The site on ClpS, an adapter protein of the ATP-dependent Clp protease, posed a problem of mixed chemistry. Its helices, strands and loops presented aliphatic side chains, which favor burial, beside charged groups that are costly to take out of water without a partner. The binder was a nanobody, numbered here sequentially along its chain. Structures and outcomes alike were computed rather than measured, with each mutation's effect inferred from how a model scored the interface.

Target sequence: MLLLNDDYTPMDFVIVVLQKYFGMDRERATRVMLQVHREGMGICGTFPRDIATTKVEQVASFARQHQHPLACVMEEN

Starting nanobody: QVQLVESGGGLVQAGGSLRLSCAASGRGAILVQQGWFRQAQGKEREFVATIQVANGRRYYTNSVKGRFTISRDDATNTVYLQMNSLKPEDTAIYYCAAIARVRNEDTGGILYIRYWGQGTQVTVSS

In silico complex, binder last:
């Protein structure tokens, strides 16, 4: 699973998402957030498909509730 | 579902150039990113270049900066990789990738899914 960079979501919000939905400590969440910013995407974990689908939808809902376009991405397979 | 059709791979001498292309198609899917990854024999698949559809922002891995250029044609949803000054270490299978926003038919929720092409071989001889 990945996070996509956008030009609108605050970096601190990305860190919150990584901590809340992916269980990262602040140091790891910060490194992943910087990877997202620098490379356009960052790896946030590997999960079974049903769990990954739930996390994608939860992150999207949480981001939209806070008026952010942040997207979490799952693999086709 | 998104379908990806790759072309342009082949054998080329060091210092030469190749242009890869990948057309993306599919109903009901909105593309948000297109890009290229590569996998050399015995190595993990690695990021090469991506382009964000909405704003055209481009990202490159460090080893290809200044040599490779990603671009896309909005009308056809086709992404290109212009590879110049090729080196033997660029030899790999090159995979087209695309991320699309799709609706989960079971929940009505929004999903973002990464799709992969079949790959095209690029071989750079010394």
């Amino acid at each position: 699973m990945l996070l996509l960079n956008d030009d609108y979501t605050p970096m601190d919000f990305v860190i919150v998402v990584l901590q809340k939905y992916f269980g990262m400590d602040r140091e790891r969440a910060t490194r992943v957030m910087l990877q997202v910013h620098r490379e356009g995407m960052g790896i946030c974990g590997t999960f079974p498909r049903d769990i990954a689908t739930t996390k994608v939808e939860q992150v999207a809902s949480f981001a939209r509730q806070h008026q952010h376009p942040l997207a979490c991405v799952m693999e086709e397979n | 579902q998104v379908q990806l059709v790759e072309s342009g791979g082949g054998l080329v001498q060091a210092g030469g150039s190749l242009r890869l292309s990948c057309a993306a198609s599919g109903r009901g899917a909105i593309l948000v990113q297109q890009g290229w990854f590569r996998q050399a024999q015995g190595k993990e698949r690695e990021f090469v270049a991506t382009i964000q559809v909405a704003n055209g922002r481009r990202y490159y891995t460090n080893s290809v900066k200044g040599r490779f250029t990603i671009s896309r044609d909005d009308a056809t949803n086709t992404v290109y990789l212009q590879m110049n000054s090729l080196k033997p270490e660029d030899t790999a299978i090159y995979y087209c990738a695309a991320i699309a926003r799709v609706r989960n038919e079971d929940t009505g929720g929004i999903l973002y899914i990464r799709y992969w092409g079949q790959g095209t071989q690029v071989t750079v001889s010394s």

Each trial mutated the incumbent, the best design so far, and was compared with it.

The first trial, Y112R in CDR3, scored far below the incumbent. Tyr112 had packed against the target's Ala71 and Val73, hydrogen-bonded to Arg64 and paired its backbone with Met74. The variant could not be placed reliably, but arginine presumably suited neither the apolar patch nor the nearby positive charge.

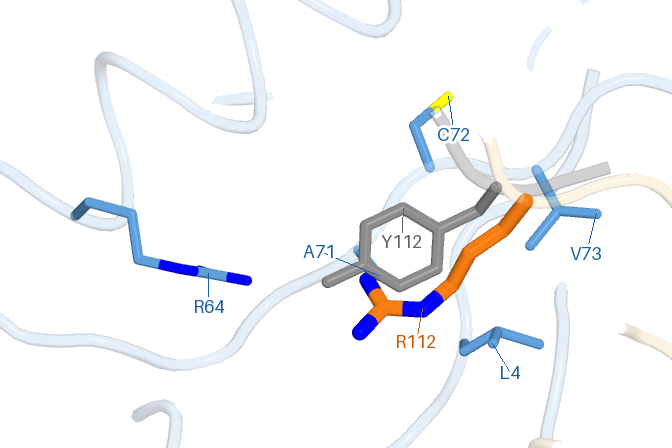
Y112R near the target's Arg64, Ala71 and Val73, with the old side chain gray, the new one orange and target residues blue. In every panel, a dashed line is a polar contact in that particular model; only those that persist from model to model count as bonds in the text.

R114I, also in CDR3, scored below the incumbent and left the binding mode uncertain. Arg114 had lain against the target's Leu2 and Glu75, forming a salt bridge with the latter and backbone hydrogen bonds with Met74 and Glu76. Isoleucine could in principle keep the backbone bonds, but not the ion pair.

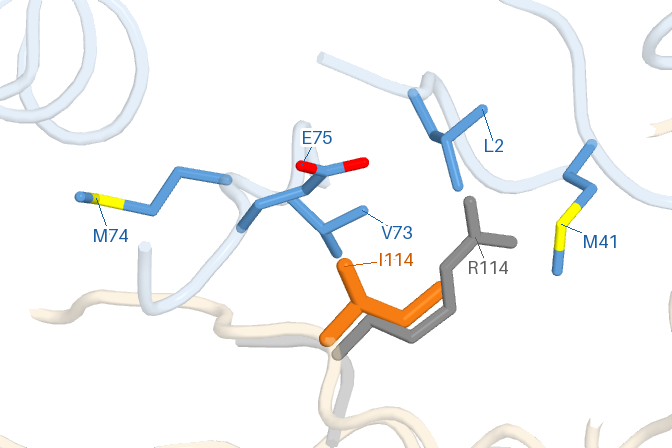
R114I near the target's Leu2, Met74 and Glu75.

With I99W, the design scored far below the incumbent. Ile99 of CDR3 had rested on the target's Leu4 and Val73. No dependable pose emerged, though the indole was plausibly too bulky for the space between these strand residues.

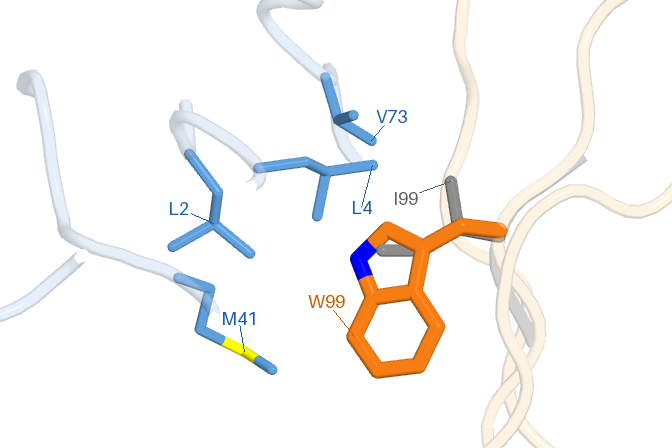
I99W beside the target's Leu4 and Val73.

L111T also scored far below the incumbent, with its position on the target unresolved. Leu111 of CDR3 had covered Thr53, Val56 and Glu57 on a target helix, a surface that the shorter, more polar threonine probably could not bury as well.

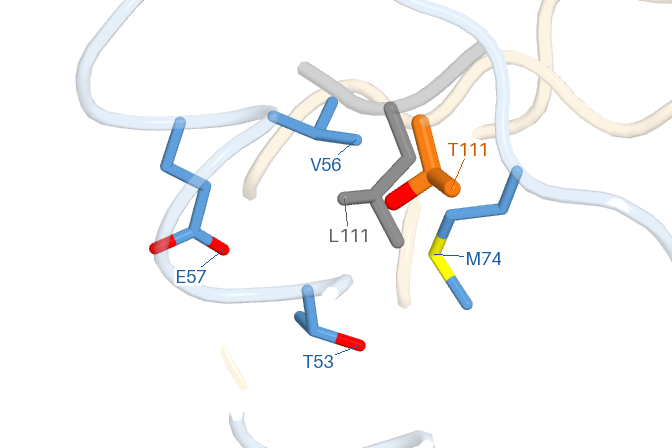
L111T beside the target's Thr53, Val56 and Glu57.

N104P yielded a design scoring far below the incumbent. Asn104 had hydrogen-bonded to the target's Glu57. Proline lacks a donor and restricts the backbone, so either the missing bond or a distorted CDR3 might have been responsible; the predicted complex was too uncertain to tell.

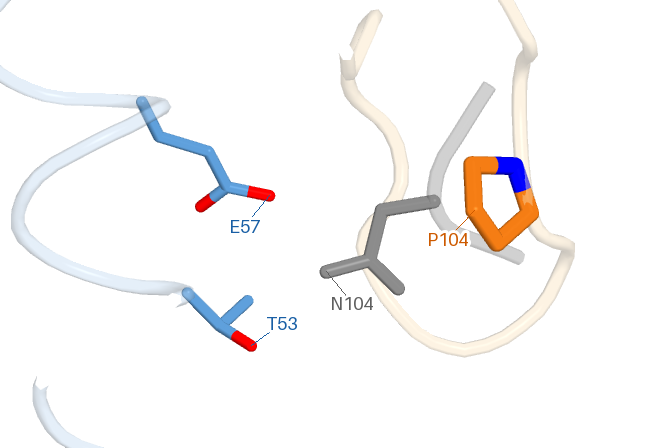
N104P, laid onto the earlier design's pose, near the target's Thr53 and Glu57.

R114Y scored far below the incumbent and gave no trustworthy pose. Like isoleucine, tyrosine removed the charge that had paired with the target's Glu75. Together the two variants suggested that hydrophobic bulk could not replace that salt bridge.

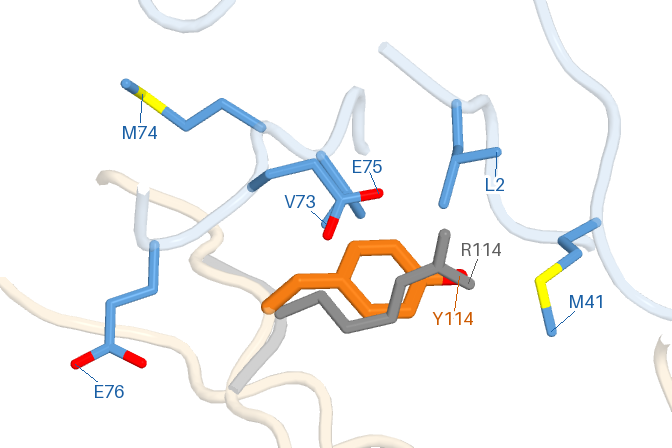
R114Y, laid onto the earlier design's pose, near the target's Leu2, Glu75 and Glu76.

In CDR2, T50Y scored about level with the incumbent and was not kept. Tyrosine packed on the target's Met41, as threonine had. The binder's Ile113 gained contact with Met74, but its Phe37 left Met41, and its Asn55 and Tyr59 lost hydrogen bonds to Asp7 and Asn5, respectively. The ring seemed to rearrange contacts without net benefit.

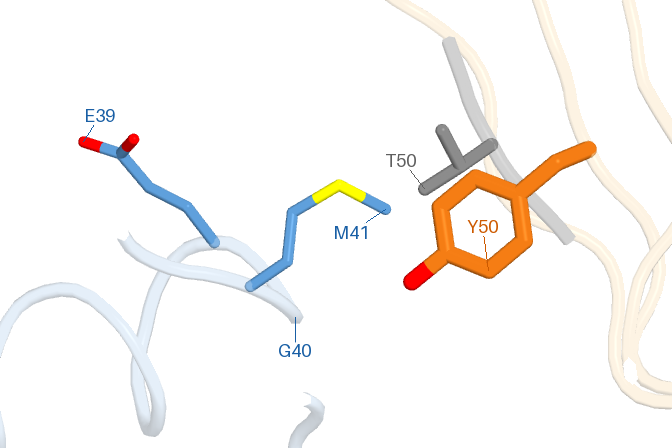
T50Y beside the target's Glu39, Gly40 and Met41.

Y59R, also in CDR2, scored above the incumbent and replaced it. Tyr59 had hydrogen-bonded to the target's Asn5 and packed on Arg38, Glu39 and Gly40. Arginine kept the packing on the last two, while the binder's Gln52 and Asn55 lost hydrogen bonds to the target's Asn5 backbone and Asp7. These losses did not explain the gain; a positive charge near Glu39 may have helped, although no salt bridge was seen.

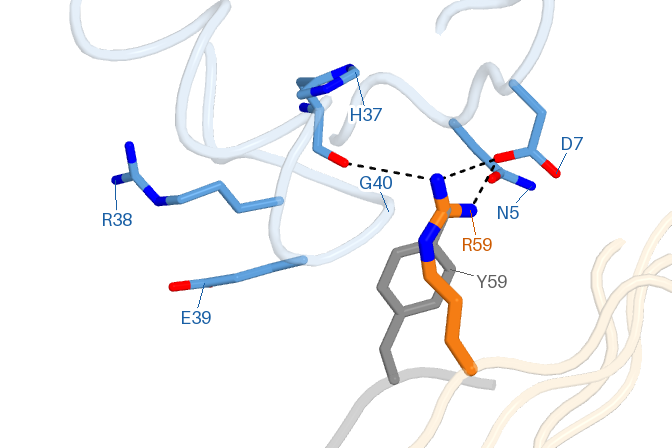
Y59R near the target's Asn5, Arg38, Glu39 and Gly40.

On this new background, I110F scored below the incumbent. Ile110 of CDR3 had only grazed the target's Val56 and Glu57, and the variant had no clear placement. Such sparse contacts left the decline unexplained, though the ring may have disturbed the loop itself.

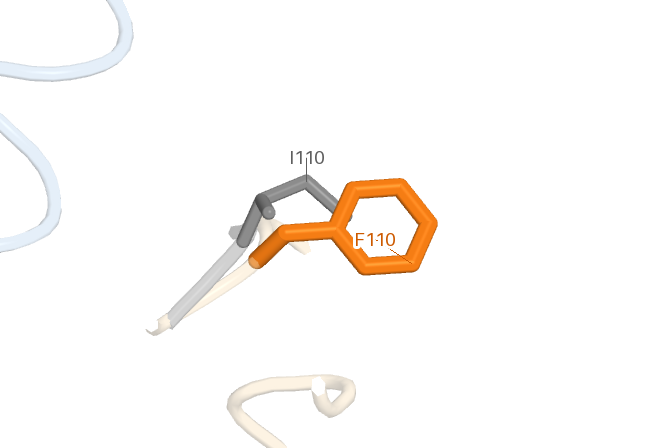
I110F, laid onto the earlier design's pose, with no target residue close enough to be drawn.

N55K scored much the same as the incumbent and was set aside. Asn55 of CDR2 had by then no stable target contact, whereas lysine reached the target's Tyr8, packing and hydrogen-bonding there. The binder's Asn104 also gained packing on Glu57. The added contacts brought no clear advantage, perhaps because tethering a flexible lysine carries its own cost.

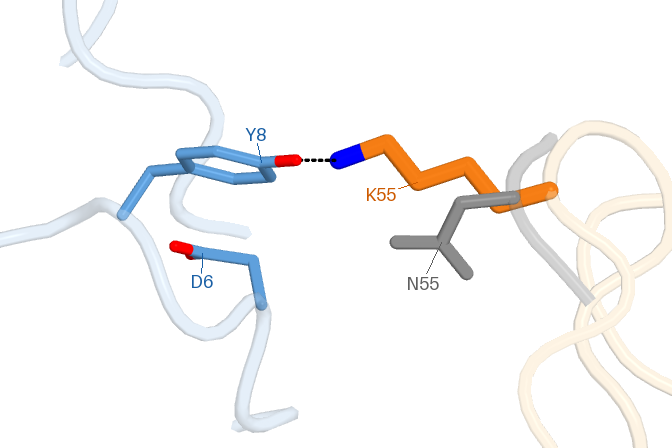
N55K near the target's Asp6 and Tyr8.

Y112F scored above the incumbent and was carried forward with Y59R. Removing the hydroxyl ended the hydrogen bond to the target's Arg64 but preserved the packing on Ala71 and Val73 and the backbone bond to Met74. Read alongside Y112R, this suggested that the ring mattered most, and that the hydroxyl's bond may not have repaid its removal from water.

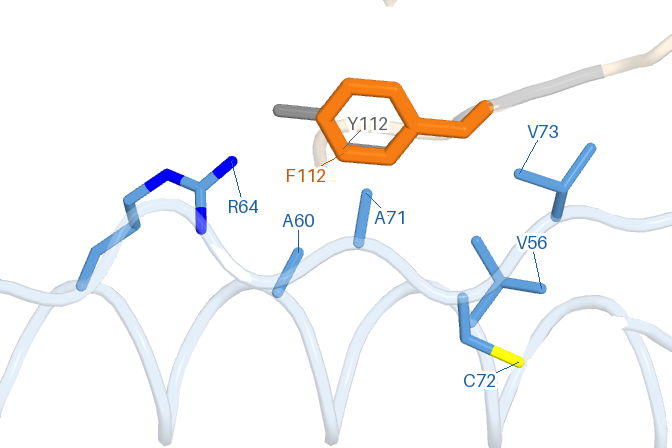
Y112F beside the target's Arg64, Ala71 and Val73.

At the neighboring position, I113E scored far below the incumbent. Ile113 had packed against the target's Glu76. The variant's pose was unreliable, but a carboxylate so near the target's Glu75 and Glu76 would be expected to repel them.

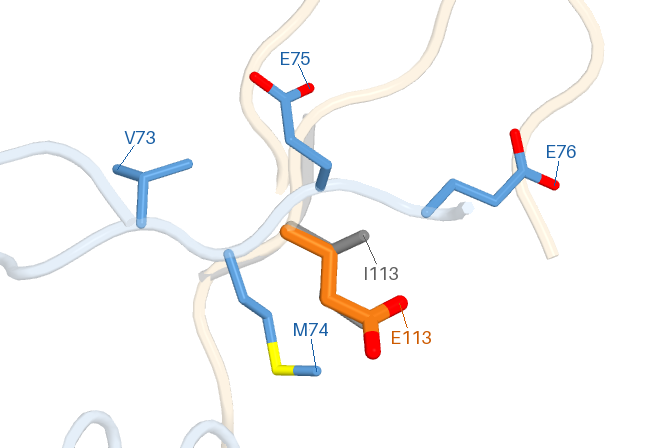
I113E, laid onto the earlier design's pose, near the target's Glu75 and Glu76.

L111R likewise scored far below the incumbent, with no well-defined complex. Arginine might have paired with the target's Glu57, but it also brought charge to the Thr53 and Val56 surface that leucine had covered. With L111T, this pointed to a need for an apolar side chain of about leucine's size.

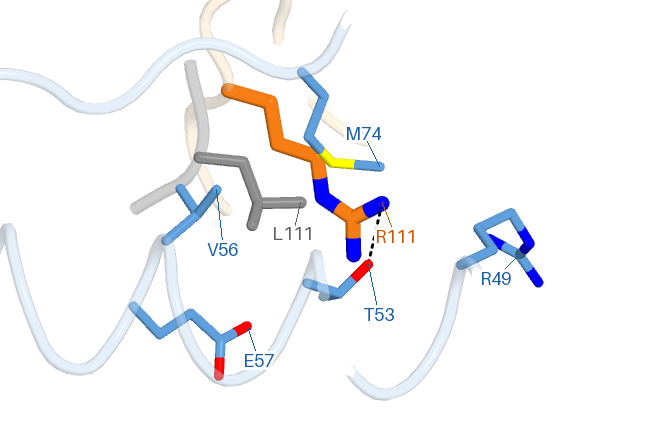
L111R near the target's Thr53, Val56 and Glu57.

After Y115L, the design scored far below the incumbent and could not be positioned with confidence. Tyr115 of CDR3 had packed on the target's Glu76. That contact alone hardly explained so large an effect, and the ring may also have supported the loop.

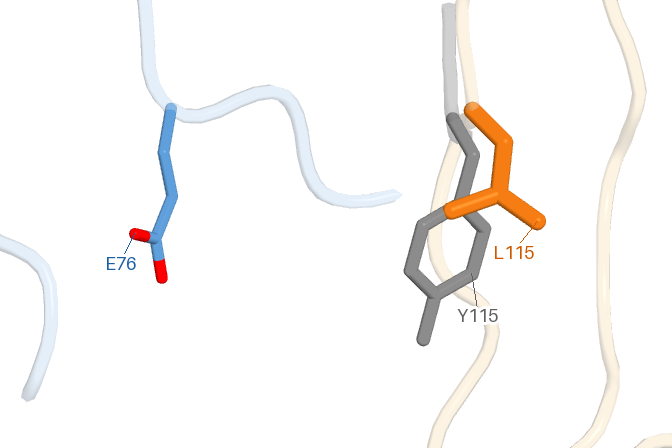
Y115L beside the target's Glu76.

T107N scored below the incumbent. Thr107 of CDR3 had hydrogen-bonded to the target's Glu57, which asparagine only brushed. The binder's Asn104 lost its own bond to Glu57, Leu111 left Thr53, and Arg59 lost a bond to the Arg38 backbone. New contacts from the binder's Gln33, Phe37 and Phe47 to the target's Gly40, Met41 and Glu39, respectively, apparently did not compensate.

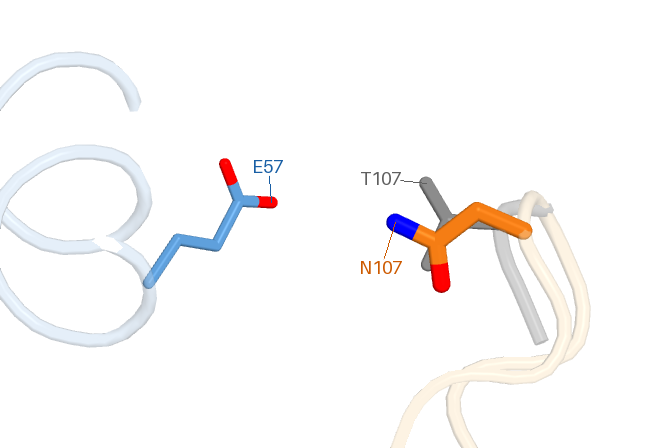
T107N near the target's Glu57, with the old binder laid onto the new pose.

The R57Y variant scored below the incumbent. Arg57 of CDR2 had packed against the target's Asp7 and formed a salt bridge with it, whereas tyrosine made no lasting contact. The lost ion pair was the likeliest cause.

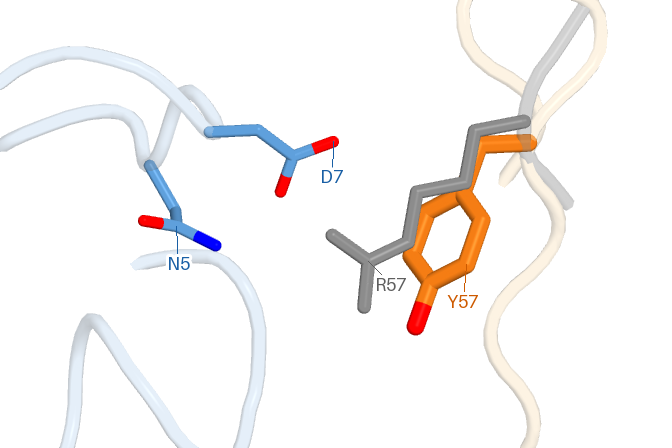
R57Y near the target's Asn5 and Asp7.

Q33N, in CDR1, scored far above the incumbent and succeeded it. Gln33 had made only glancing contact with the target's Leu4 and Met41, while asparagine, one methylene shorter, packed on Leu4. The binder's Gln52 and Asn55 gained hydrogen bonds to Asp7, and its Arg59 gained one to the His37 backbone. The shorter side chain may have let CDR2 settle more closely on the target.

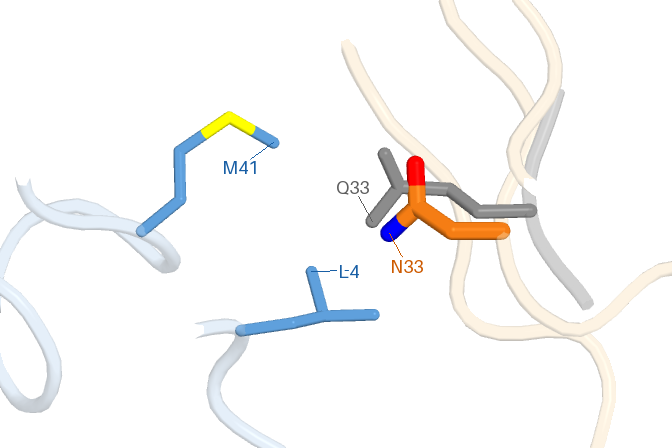
Q33N beside the target's Leu4 and Met41.

The best design overall carried Q33N+Y59R+Y112F. It scored far above the starting nanobody, and its interface was predicted with confidence.

Final nanobody: QVQLVESGGGLVQAGGSLRLSCAASGRGAILVNQGWFRQAQGKEREFVATIQVANGRRRYTNSVKGRFTISRDDATNTVYLQMNSLKPEDTAIYYCAAIARVRNEDTGGILFIRYWGQGTQVTVSS

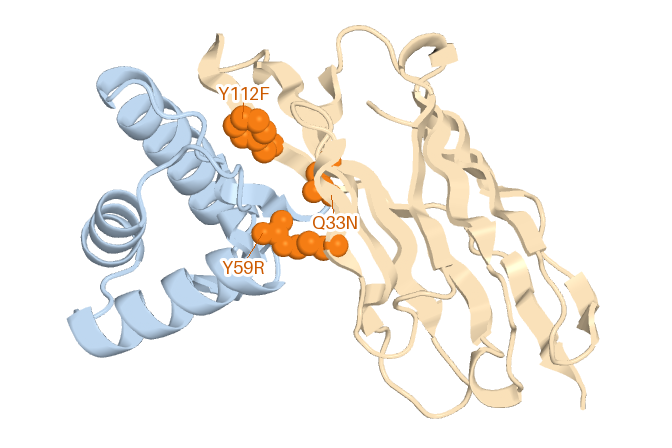
The whole final complex, with the target pale blue, the binder pale orange and the side chains that differ from the start shown as orange spheres.

For this target, the predictions favored an interface carried largely by CDR3, with binder residues 112 and 114 pairing their backbones with the target's Met74 and Glu76. Its apolar core called for isoleucine at 99 against the target's Leu4 and Val73, leucine at 111 on the helix, and phenylalanine at 112 over Ala71 and Val73. Ile110, Ile113 and Tyr115 of the binder were best left in place.

Around that core, the predictions favored partners for the target's acidic residues: Arg114 for Glu75, Arg57 for Asp7, Arg59 near Glu39, and the donors Asn104 and Thr107 for Glu57. A short amide at binder position 33 appeared to help CDR2 engage. The changes to avoid were added bulk at 99 or 110, polar or charged replacements at 111, charge at 112, an acid at 113, loss of the ring at 115, and removal of a salt bridge or a donor to Glu57. Longer side chains at 50 and 55 offered no predicted benefit.